# Mutating a minibinder against an Aerococcus reductase

The target is a reductase from Aerococcus, or possibly one domain of it.

Target sequence: MGLLSYLDAYKSMDDLMAEMKRIKTGKRQLYLWRDEETDNIVGIIGFDQDEEKELVLVRYSSVNPSFDQNEITYAMLTALTQEFPMYTISGSLAMSDILKGWALHEQRTMPHIIHHDEEGL

Starting minibinder sequence: MTLEKLNKLVSVLKKIFKKELTDEIKKNNIEGAKFYIEKVEIEERKKGDKPFYMIVFEFKLIDKNDKSKTLEFVTVVR

Backbone model:
């Protein structure tokens, strides 16, 4: 609960209450990361699960400021890929910087451009 | 993951991100703003011997004064 309020998207009470409703009704999945030594919840990761598209879309993550942000965030993302092995795990626009850091942290860099798209609308 | 499935996923993600950006423009009342996807790049990367993909979406946002800004959004696909 308190970790949600660190997110810019949920600083307004109306937006926070709407997100709480999505979680309560199961429209948003929320996983909690518990620190084993303190037994405190130190992180959250919120995602949508689309069974028809076999897609898990990570919407946000939030970590207690007293903890290593990158270490816990990347651990949550890795755990999520293990929890849903038959799904594609991706992220929303809000997760862009975090996912870029996660990819760079866990890889041998080998950029290989496979697909190029020029105009959208 | 196959190339066919990866391309289908890119199409799905384009729709999702277009909606998210449209909603953000509406929420912030950015007058006259419009956008389009200028480029999509798929980067193959590895963790150990297992590949994963970093998909880079470049959006061009154009304000009411025809000034443009490029926004880069990244997602990771396993």
């Amino acid at each position: 609960m308190g970790l949600l309020s660190y997110l810019d998207a949920y600083k307004s009470m109306d937006d926070l209450m709407a997100e709480m409703k999505r979680i309560k009704t199961g429209k948003r999945q929320l996983y909690l990361w518990r620190d084993e030594e303190t037994d405190n919840i130190v992180g959250i990761i919120g995602f949508d699960q689309d069974e028809e598209k076999e897609l898990v879309l990570v919407r946000y993550s939030s970590v207690n400021p007293s903890f290593d942000q990158n270490e816990i965030t990347y651990a949550m993302l890795t755990a999520l890929t293990q929890e849903f092995p038959m799904y594609t795990i991706s992220g929303s626009l809000a997760m862009s910087d975090i996912l870029k850091g996660w990819a760079l942290h866990e890889q041998r860099t080998m950029p290989h451009i496979i697909h190029h798209d020029e105009e959208g609308l | 993951m196959t190339l066919e499935k990866l391309n289908k996923l890119v199409s799905v993600l384009k729709k999702i991100f277009k909606k998210e950006l449209t909603d953000e423009i509406k929420k912030n009342n950015i007058e006259g703003a419009k956008f389009y996807i200028e480029k999509v790049e798929i980067e193959e990367r590895k963790k150990g011997d297992k590949p994963f993909y970093m998909i880079v979406f470049e959006f061009k946002l154009i304000d009411k004064n025809d000034k443009s800004k490029t926004l880069e959004f990244v997602t990771v696909v396993r």

Every structure and outcome below comes from computational prediction, not from an experiment.

## 1. Ile16Pro + Lys18Arg + Ile42Val

With Ile16Pro + Lys18Arg + Ile42Val in the binder, computed binding went down. In the parent, helical Ile16 grazed target Leu55 and Leu57, and Lys18 had no steady partner. Ile42, in the first strand, packed against target Ile114 and paired with its backbone. The variant could not be placed reliably. Proline disrupts helices, making it a plausible but untested cause. The starting design remained the parent.

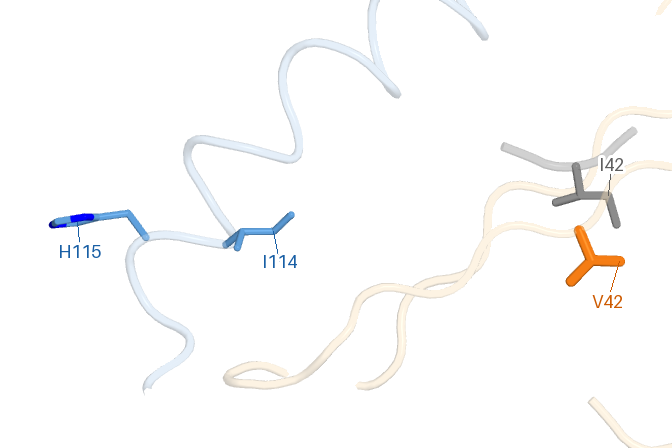
Ile42Val near target Ile114 and His115, with the old side chain gray, the new one orange and target residues blue. Dashes in these pictures mark polar contacts in a single prediction; the discussion ignores those that don't recur across predictions.

## 2. Val10Tyr + Leu13Asn + Glu20Phe

The calculation disfavored Val10Tyr + Leu13Asn + Glu20Phe, all in the binder's helix. Val10 had made no lasting contact, and Leu13 only brushed target Ser90. Glu20 had formed a salt bridge with target Arg59, packed against target Ser92 and Leu93, and hydrogen-bonded to the latter's backbone. Phenylalanine can make neither polar interaction, though with no dependable pose, the loss could not be assigned to one mutation.

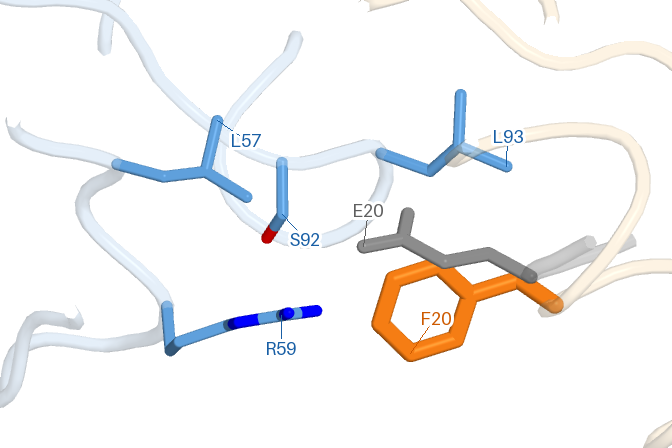
Glu20Phe laid onto the parent's pose, near target Leu57, Arg59, Ser92 and Leu93.

## 3. Arg45Leu + Met54Leu + Glu72Pro

Arg45Leu + Met54Leu + Glu72Pro, one mutation in each binder strand, raised computed binding. Arg45 had hydrogen-bonded to target Gln107, whereas Leu45 packed against both Gln107 and the target's helical Ala103. Leu54 lightly touched target Lys100 and Ala103, where Met54 had packed on Ala103. Pro72 gave up the glutamate's salt bridge with target Lys100.

The pose shifted, bringing binder Phe52 against target Trp102 and Glu106 and giving binder Val76 a backbone hydrogen bond to target Ser90. Nonpolar packing and the new placement may have outweighed the lost polar contacts. All three mutations entered the new parent.

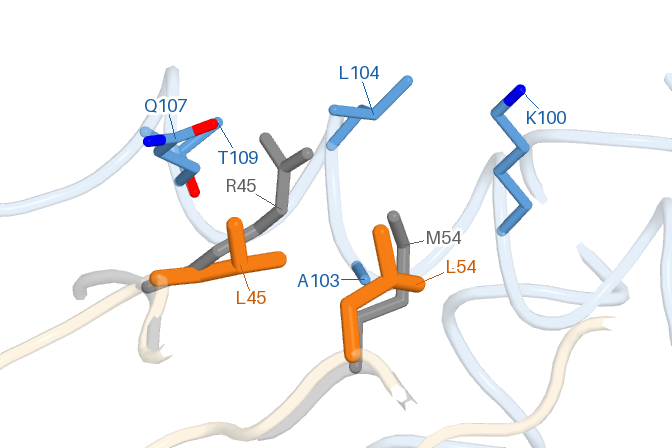
Arg45Leu and Met54Leu beside target Lys100, Ala103, Leu104 and Gln107.

## 4. Thr75Leu + Val76Met + Val77Leu

Computed binding fell sharply with Thr75Leu + Val76Met + Val77Leu, in the binder's third strand. Thr75 had hydrogen-bonded to target Ser90 and the backbone of target Gly91. Val76 had packed against target Leu99 and Trp102, and Val77 against target Thr88. No trustworthy pose emerged. The variant removed a hydroxyl and replaced three compact, beta-branched residues, which favor strands, with longer ones. Either change could have unsettled this region.

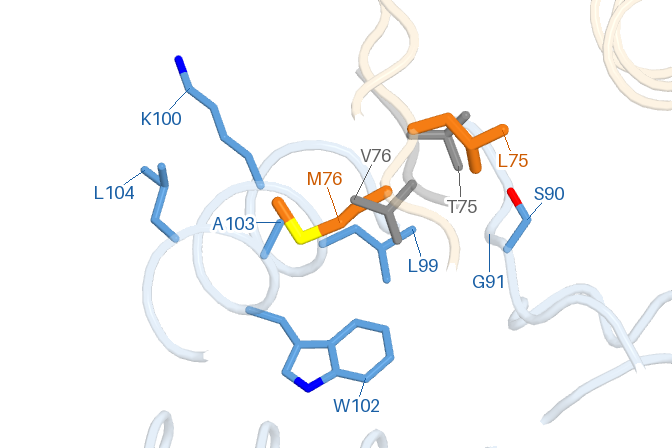
Val76Met and Thr75Leu laid onto the parent's pose, near target Ser90, Gly91, Leu99 and Trp102.

## 5. Phe17Met + Glu20Lys

Phe17Met + Glu20Lys was disfavored by the calculation. Both original residues had packed from the binder's helix onto target Ser92 and Leu93. The variant's placement was uncertain, but lysine would put a positive charge where Glu20 had paired with target Arg59. Repulsion may have contributed, as may losing the aromatic ring of binder Phe17.

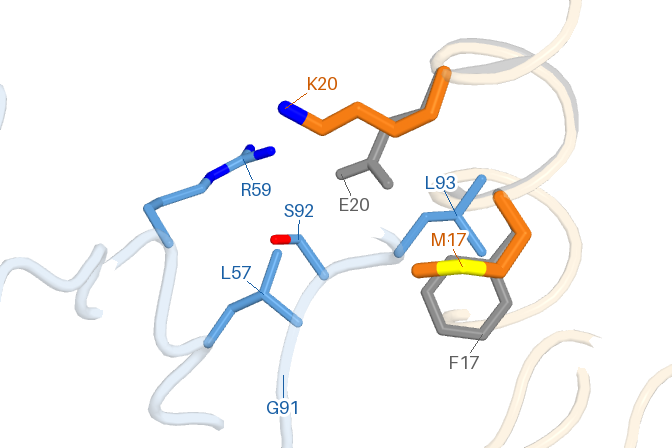
Glu20Lys and Phe17Met laid onto the parent's pose, near target Arg59, Ser92 and Leu93.

## 6. Glu20Asp + Leu21Gln + Leu54Gln

Glu20Asp + Leu21Gln + Leu54Gln lowered computed binding. The binder's helical Leu21 had grazed target Leu93, while Leu54, in the second strand, had grazed target Lys100 and Ala103. Aspartate kept the charge of Glu20 but may have been too short to reach both target Arg59 and the Leu93 backbone. Making two leucines polar could also have hurt, and no reliable pose was available to separate these explanations.

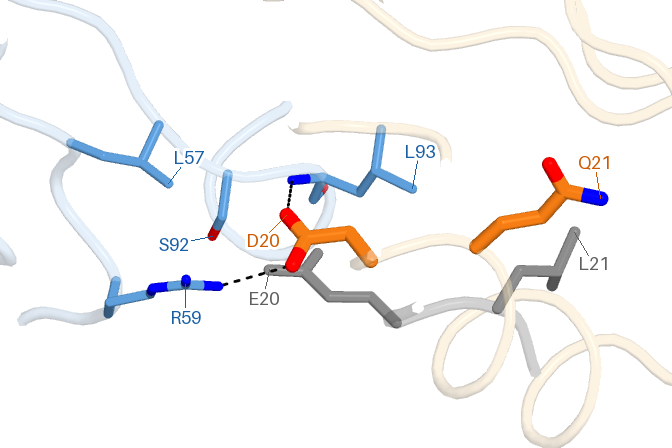
Glu20Asp and Leu21Gln near target Leu57, Arg59, Ser92 and Leu93.

## 7. Leu9Ile + Gly48Asp

The calculation strongly favored Leu9Ile + Gly48Asp. In the binder's helix, Ile9 packed on target Thr88 just as leucine had, and loop position 48 had no steady target contact before or after. The gains lay elsewhere: binder Met1 reached target Thr88, binder Lys47 hydrogen-bonded to the backbone of target Glu106, and binder Arg78 packed on target Trp102. Binder Phe52 lost its packing on Trp102 and Glu106.

Replacing glycine may have restrained the loop beside Lys47, but the mutated residues' own contacts did not explain the gain. Both mutations were carried forward.

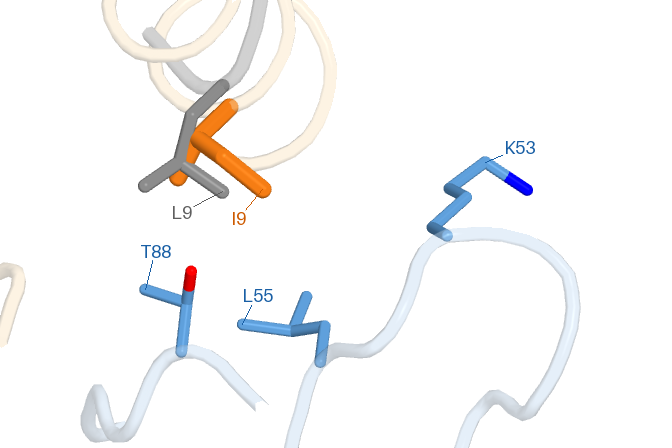
Leu9Ile near target Lys53, Leu55 and Thr88.

## 8. Phe52Asn

Phe52Asn sent computed binding down steeply. From the binder's second strand, the phenylalanine had packed on target Ala103, whereas asparagine only skimmed target Glu106. Binder Lys47 and Arg78 also lost contacts with Glu106. Alanine's small side chain leaves room for a large partner, and the ring probably covered that spot in a way a short polar group could not.

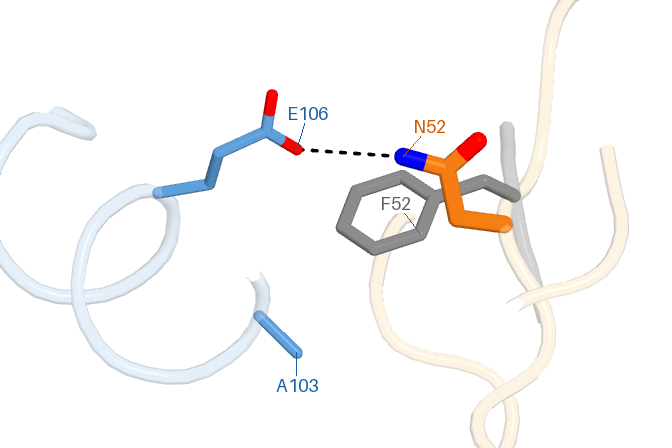
Phe52Asn beside target Ala103 and Glu106.

## 9. Val12Asp + Leu13Ile + Thr75Gln

A large drop in computed binding followed Val12Asp + Leu13Ile + Thr75Gln. On the binder's helix, Asp12 still packed against target Lys53 but formed no salt bridge, and Ile13 still brushed target Ser90 but no longer Leu57. Gln75 packed on target Thr88 and Ser90 without threonine's hydrogen bonds.

The pose moved, taking binder Met1 and Ile9 off target Thr88. Glutamine may have been too long to bond where threonine did, although its effect was not isolated.

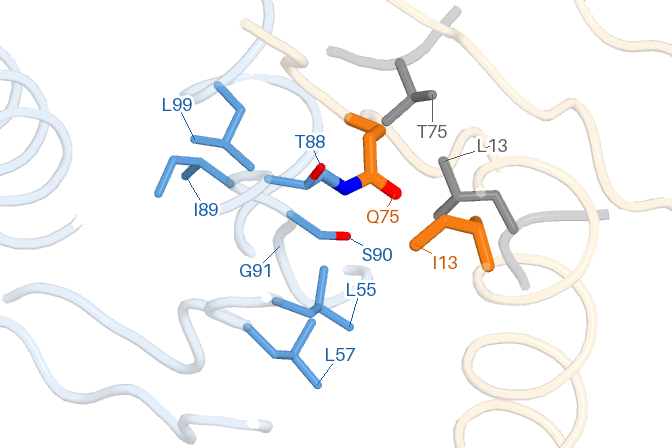
Thr75Gln and Leu13Ile near target Leu57, Thr88, Ser90 and Gly91.

## 10. Leu45Ile

Computed binding declined with Leu45Ile, in the binder's first strand. Both isomers packed on target Gln107, so the direct contact explained little. However, binder Lys47 lost its hydrogen bond to the backbone of target Glu106, and binder Arg78 lost packing on target Thr81 and Glu106. Branching closer to the backbone may have nudged these contacts apart, despite added packing by binder Phe52.

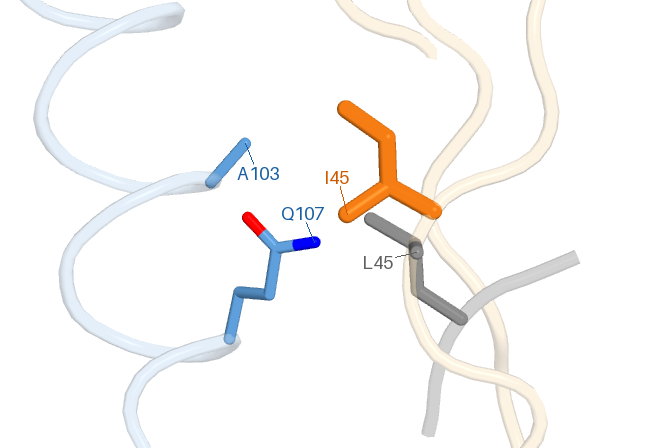
Leu45Ile beside target Ala103 and Gln107.

## 11. Leu13Gln

The calculation disfavored Leu13Gln. The binder's leucine had lightly touched target Leu57 and Ser90, and glutamine hydrogen-bonded to Ser90 and the backbone of target Gly91. Meanwhile, binder Met1 left target Thr88, binder Lys5 lost a salt bridge with target Glu54, and binder Val12 left target Lys53. The new bonds apparently did not repay these losses along the helix.

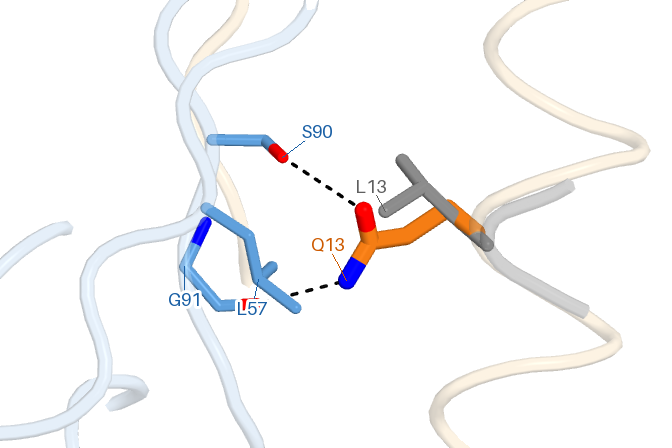
Leu13Gln near target Leu57, Ser90 and Gly91.

## 12. Thr75Glu + Val76Leu

Thr75Glu + Val76Leu was heavily disfavored by the calculation, and the binder had no dependable placement. Glutamate brought length and charge where the hydroxyl of Thr75 could bond to target Ser90 and Gly91. Leucine added bulk where Val76 had packed on target Leu99. As in variant 4, enlarging both residues may have crowded the strand against the target.

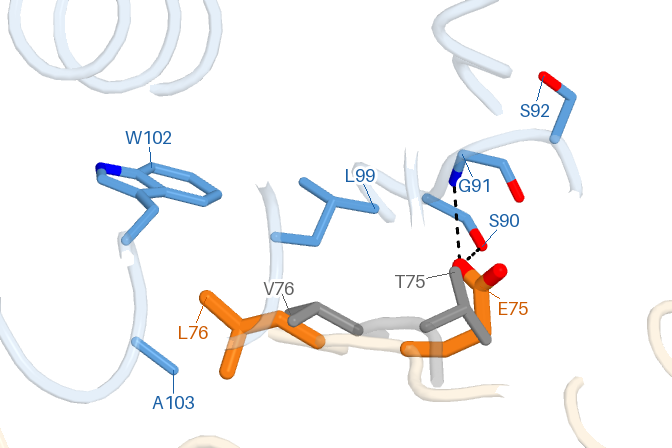
Val76Leu and Thr75Glu near target Ser90, Gly91, Leu99 and Trp102.

## 13. Leu45Ala

Leu45Ala reduced computed binding. Alanine still packed on target Gln107, but binder Lys47 and Arg78 again lost contacts with target Glu106, and binder Met1 left target Thr88. Since both a smaller residue and an isomer fell short, leucine's particular shape probably helped position this part of the binder.

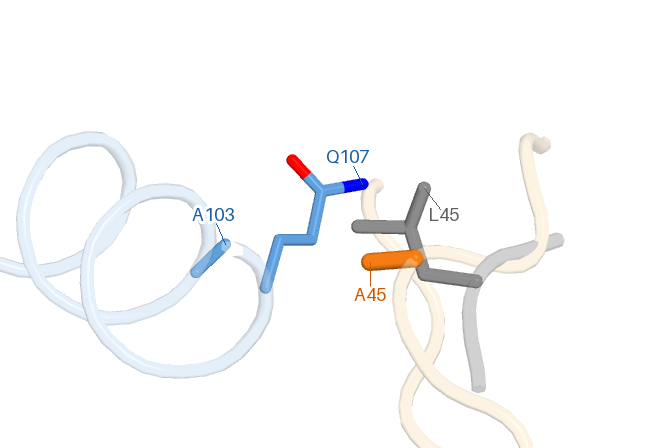
Leu45Ala beside target Ala103 and Gln107.

## 14. Leu21Tyr

With Leu21Tyr, computed binding dropped substantially. The tyrosine, on the binder's helix, packed against target Leu93, which leucine had only grazed. Yet binder Thr75 lost its hydrogen bond to the backbone of target Gly91, and binder Arg78 left target Glu106. The larger ring may have gained its contact at the expense of the third strand's fit.

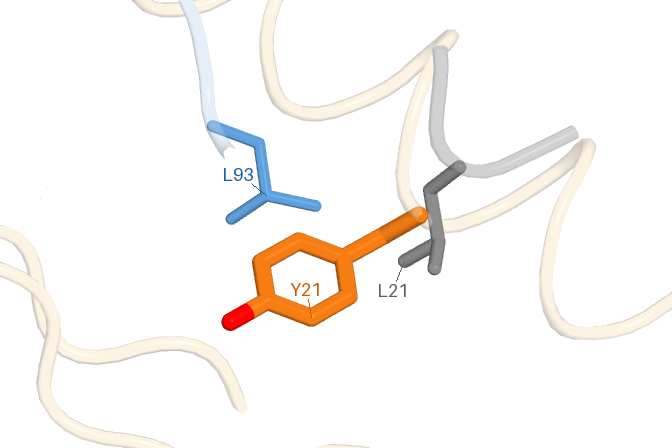
Leu21Tyr beside target Leu93.

## 15. Thr75Tyr + Val77Gln

The calculation strongly disfavored Thr75Tyr + Val77Gln. Instead of bonding to target Ser90 and Gly91, binder Tyr75 packed on target Leu55 and Thr88 and hydrogen-bonded to Thr88. Gln77 only brushed Thr88, where valine had packed. The pose shifted, and binder Met1 and Ile9 lost Thr88 too. Position 75 seemed to need a small residue, although every replacement there came with other mutations.

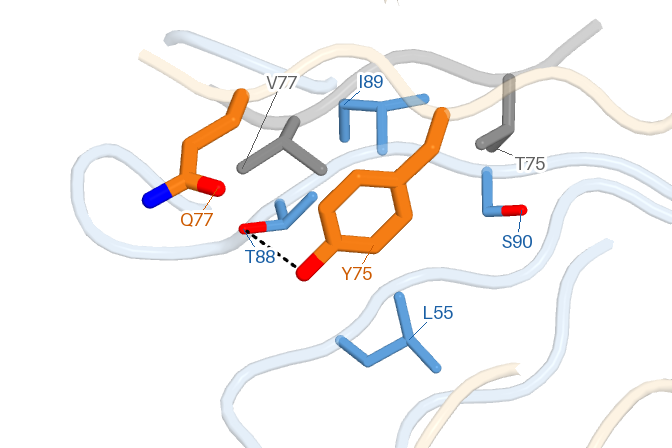
Thr75Tyr and Val77Gln, with the old binder laid onto the new pose, near target Leu55, Thr88 and Ser90.

## 16. Leu13Asn

Computed binding rose sharply with Leu13Asn. Asparagine replaced leucine's light contacts with a hydrogen bond to target Ser90. The pose shifted, and the binder's helix settled on the target's strands: Ile16 packed on Leu55, Phe17 on Ser90 and Glu20 on Leu57.

Binder Met1 and Lys5 lost their contacts, as they had with Gln13, so those losses alone did not decide the outcome. The shorter amide probably allowed a better seat for the helix. This mutation had also appeared in variant 2, where its companions or the different parent may have masked its value. The variant became the parent.

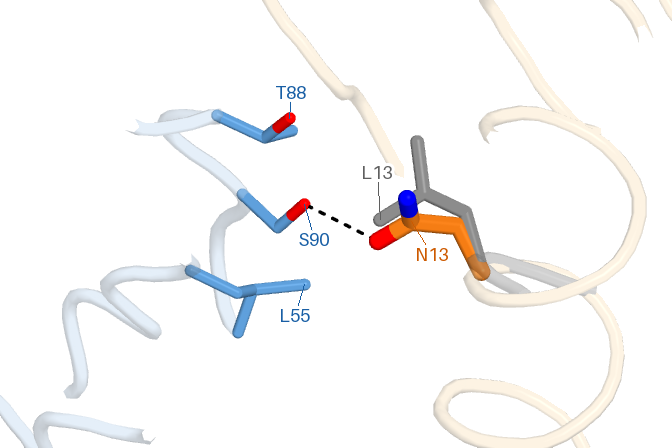
Leu13Asn, with the old binder laid onto the new pose, near target Leu55, Thr88 and Ser90.

## 17. Ile9Leu + Lys39Gln

Ile9Leu + Lys39Gln left computed binding essentially unchanged. Either residue at binder position 9 only grazed target Thr88, and position 39, in the first strand, made no steady contact. Both sites appeared tolerant of these changes in this pose, and the parent was kept.

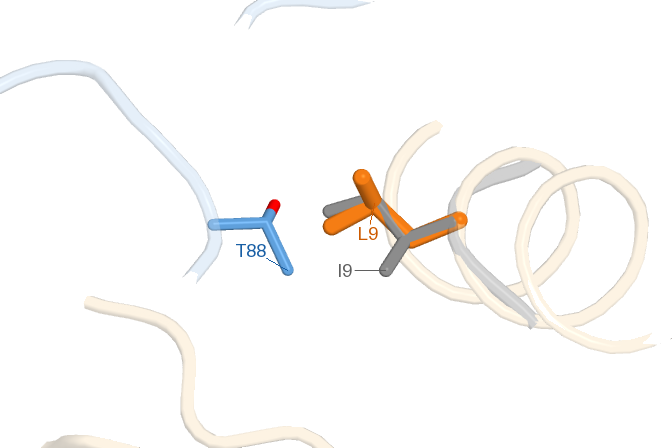
Ile9Leu beside target Thr88.

## The resulting design

The best design was variant 16, carrying Leu9Ile + Leu13Asn + Arg45Leu + Gly48Asp + Met54Leu + Glu72Pro. Its computed binding was far above that of the starting design, and its interface was predicted with confidence.

Final sequence: MTLEKLNKIVSVNKKIFKKELTDEIKKNNIEGAKFYIEKVEIEELKKDDKPFYLIVFEFKLIDKNDKSKTLPFVTVVR

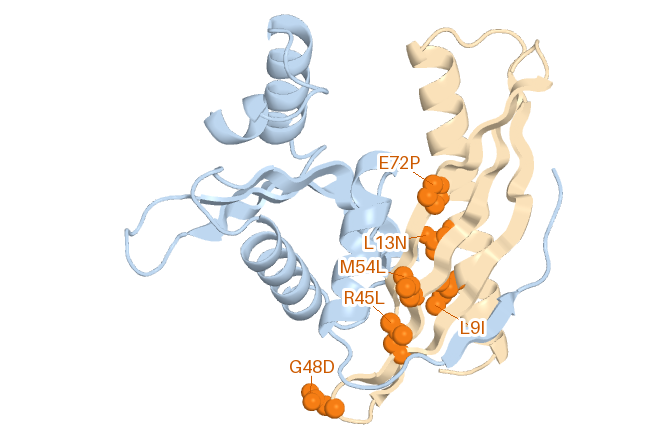
The final complex, with the target pale blue, the binder pale orange and side chains that differ from the start as orange spheres.

## What the predictions favor for this target

The predictions favored a binder strand paired with the target's own, with backbone hydrogen bonds from binder Val74 to target Gly91 and from binder Val76 to target Ile89. Compact, beta-branched side chains suited this strand: Thr75 bonded to target Ser90, Val76 packed on target Trp102 and Val77 on target Thr88.

On the binder's helix, they favored a short amide, Asn13, facing target Ser90, with nonpolar Ile16 and Phe17 packing alongside and acidic Glu20 paired with target Arg59. Around target Ala103 and Gln107, they favored binder Leu45 and aromatic Phe52, while basic binder residues Lys47 and Arg78 formed salt bridges with target Glu106.

The clearest changes to avoid were a small polar residue at binder position 52, a bulky ring at 21, glutamine at 13, and isoleucine or alanine at 45. Replacing Glu20 or enlarging positions 75 to 77 was also consistently disfavored, though only tested in combinations. A new contact was not enough to raise predicted binding when it came at the cost of the surrounding fit.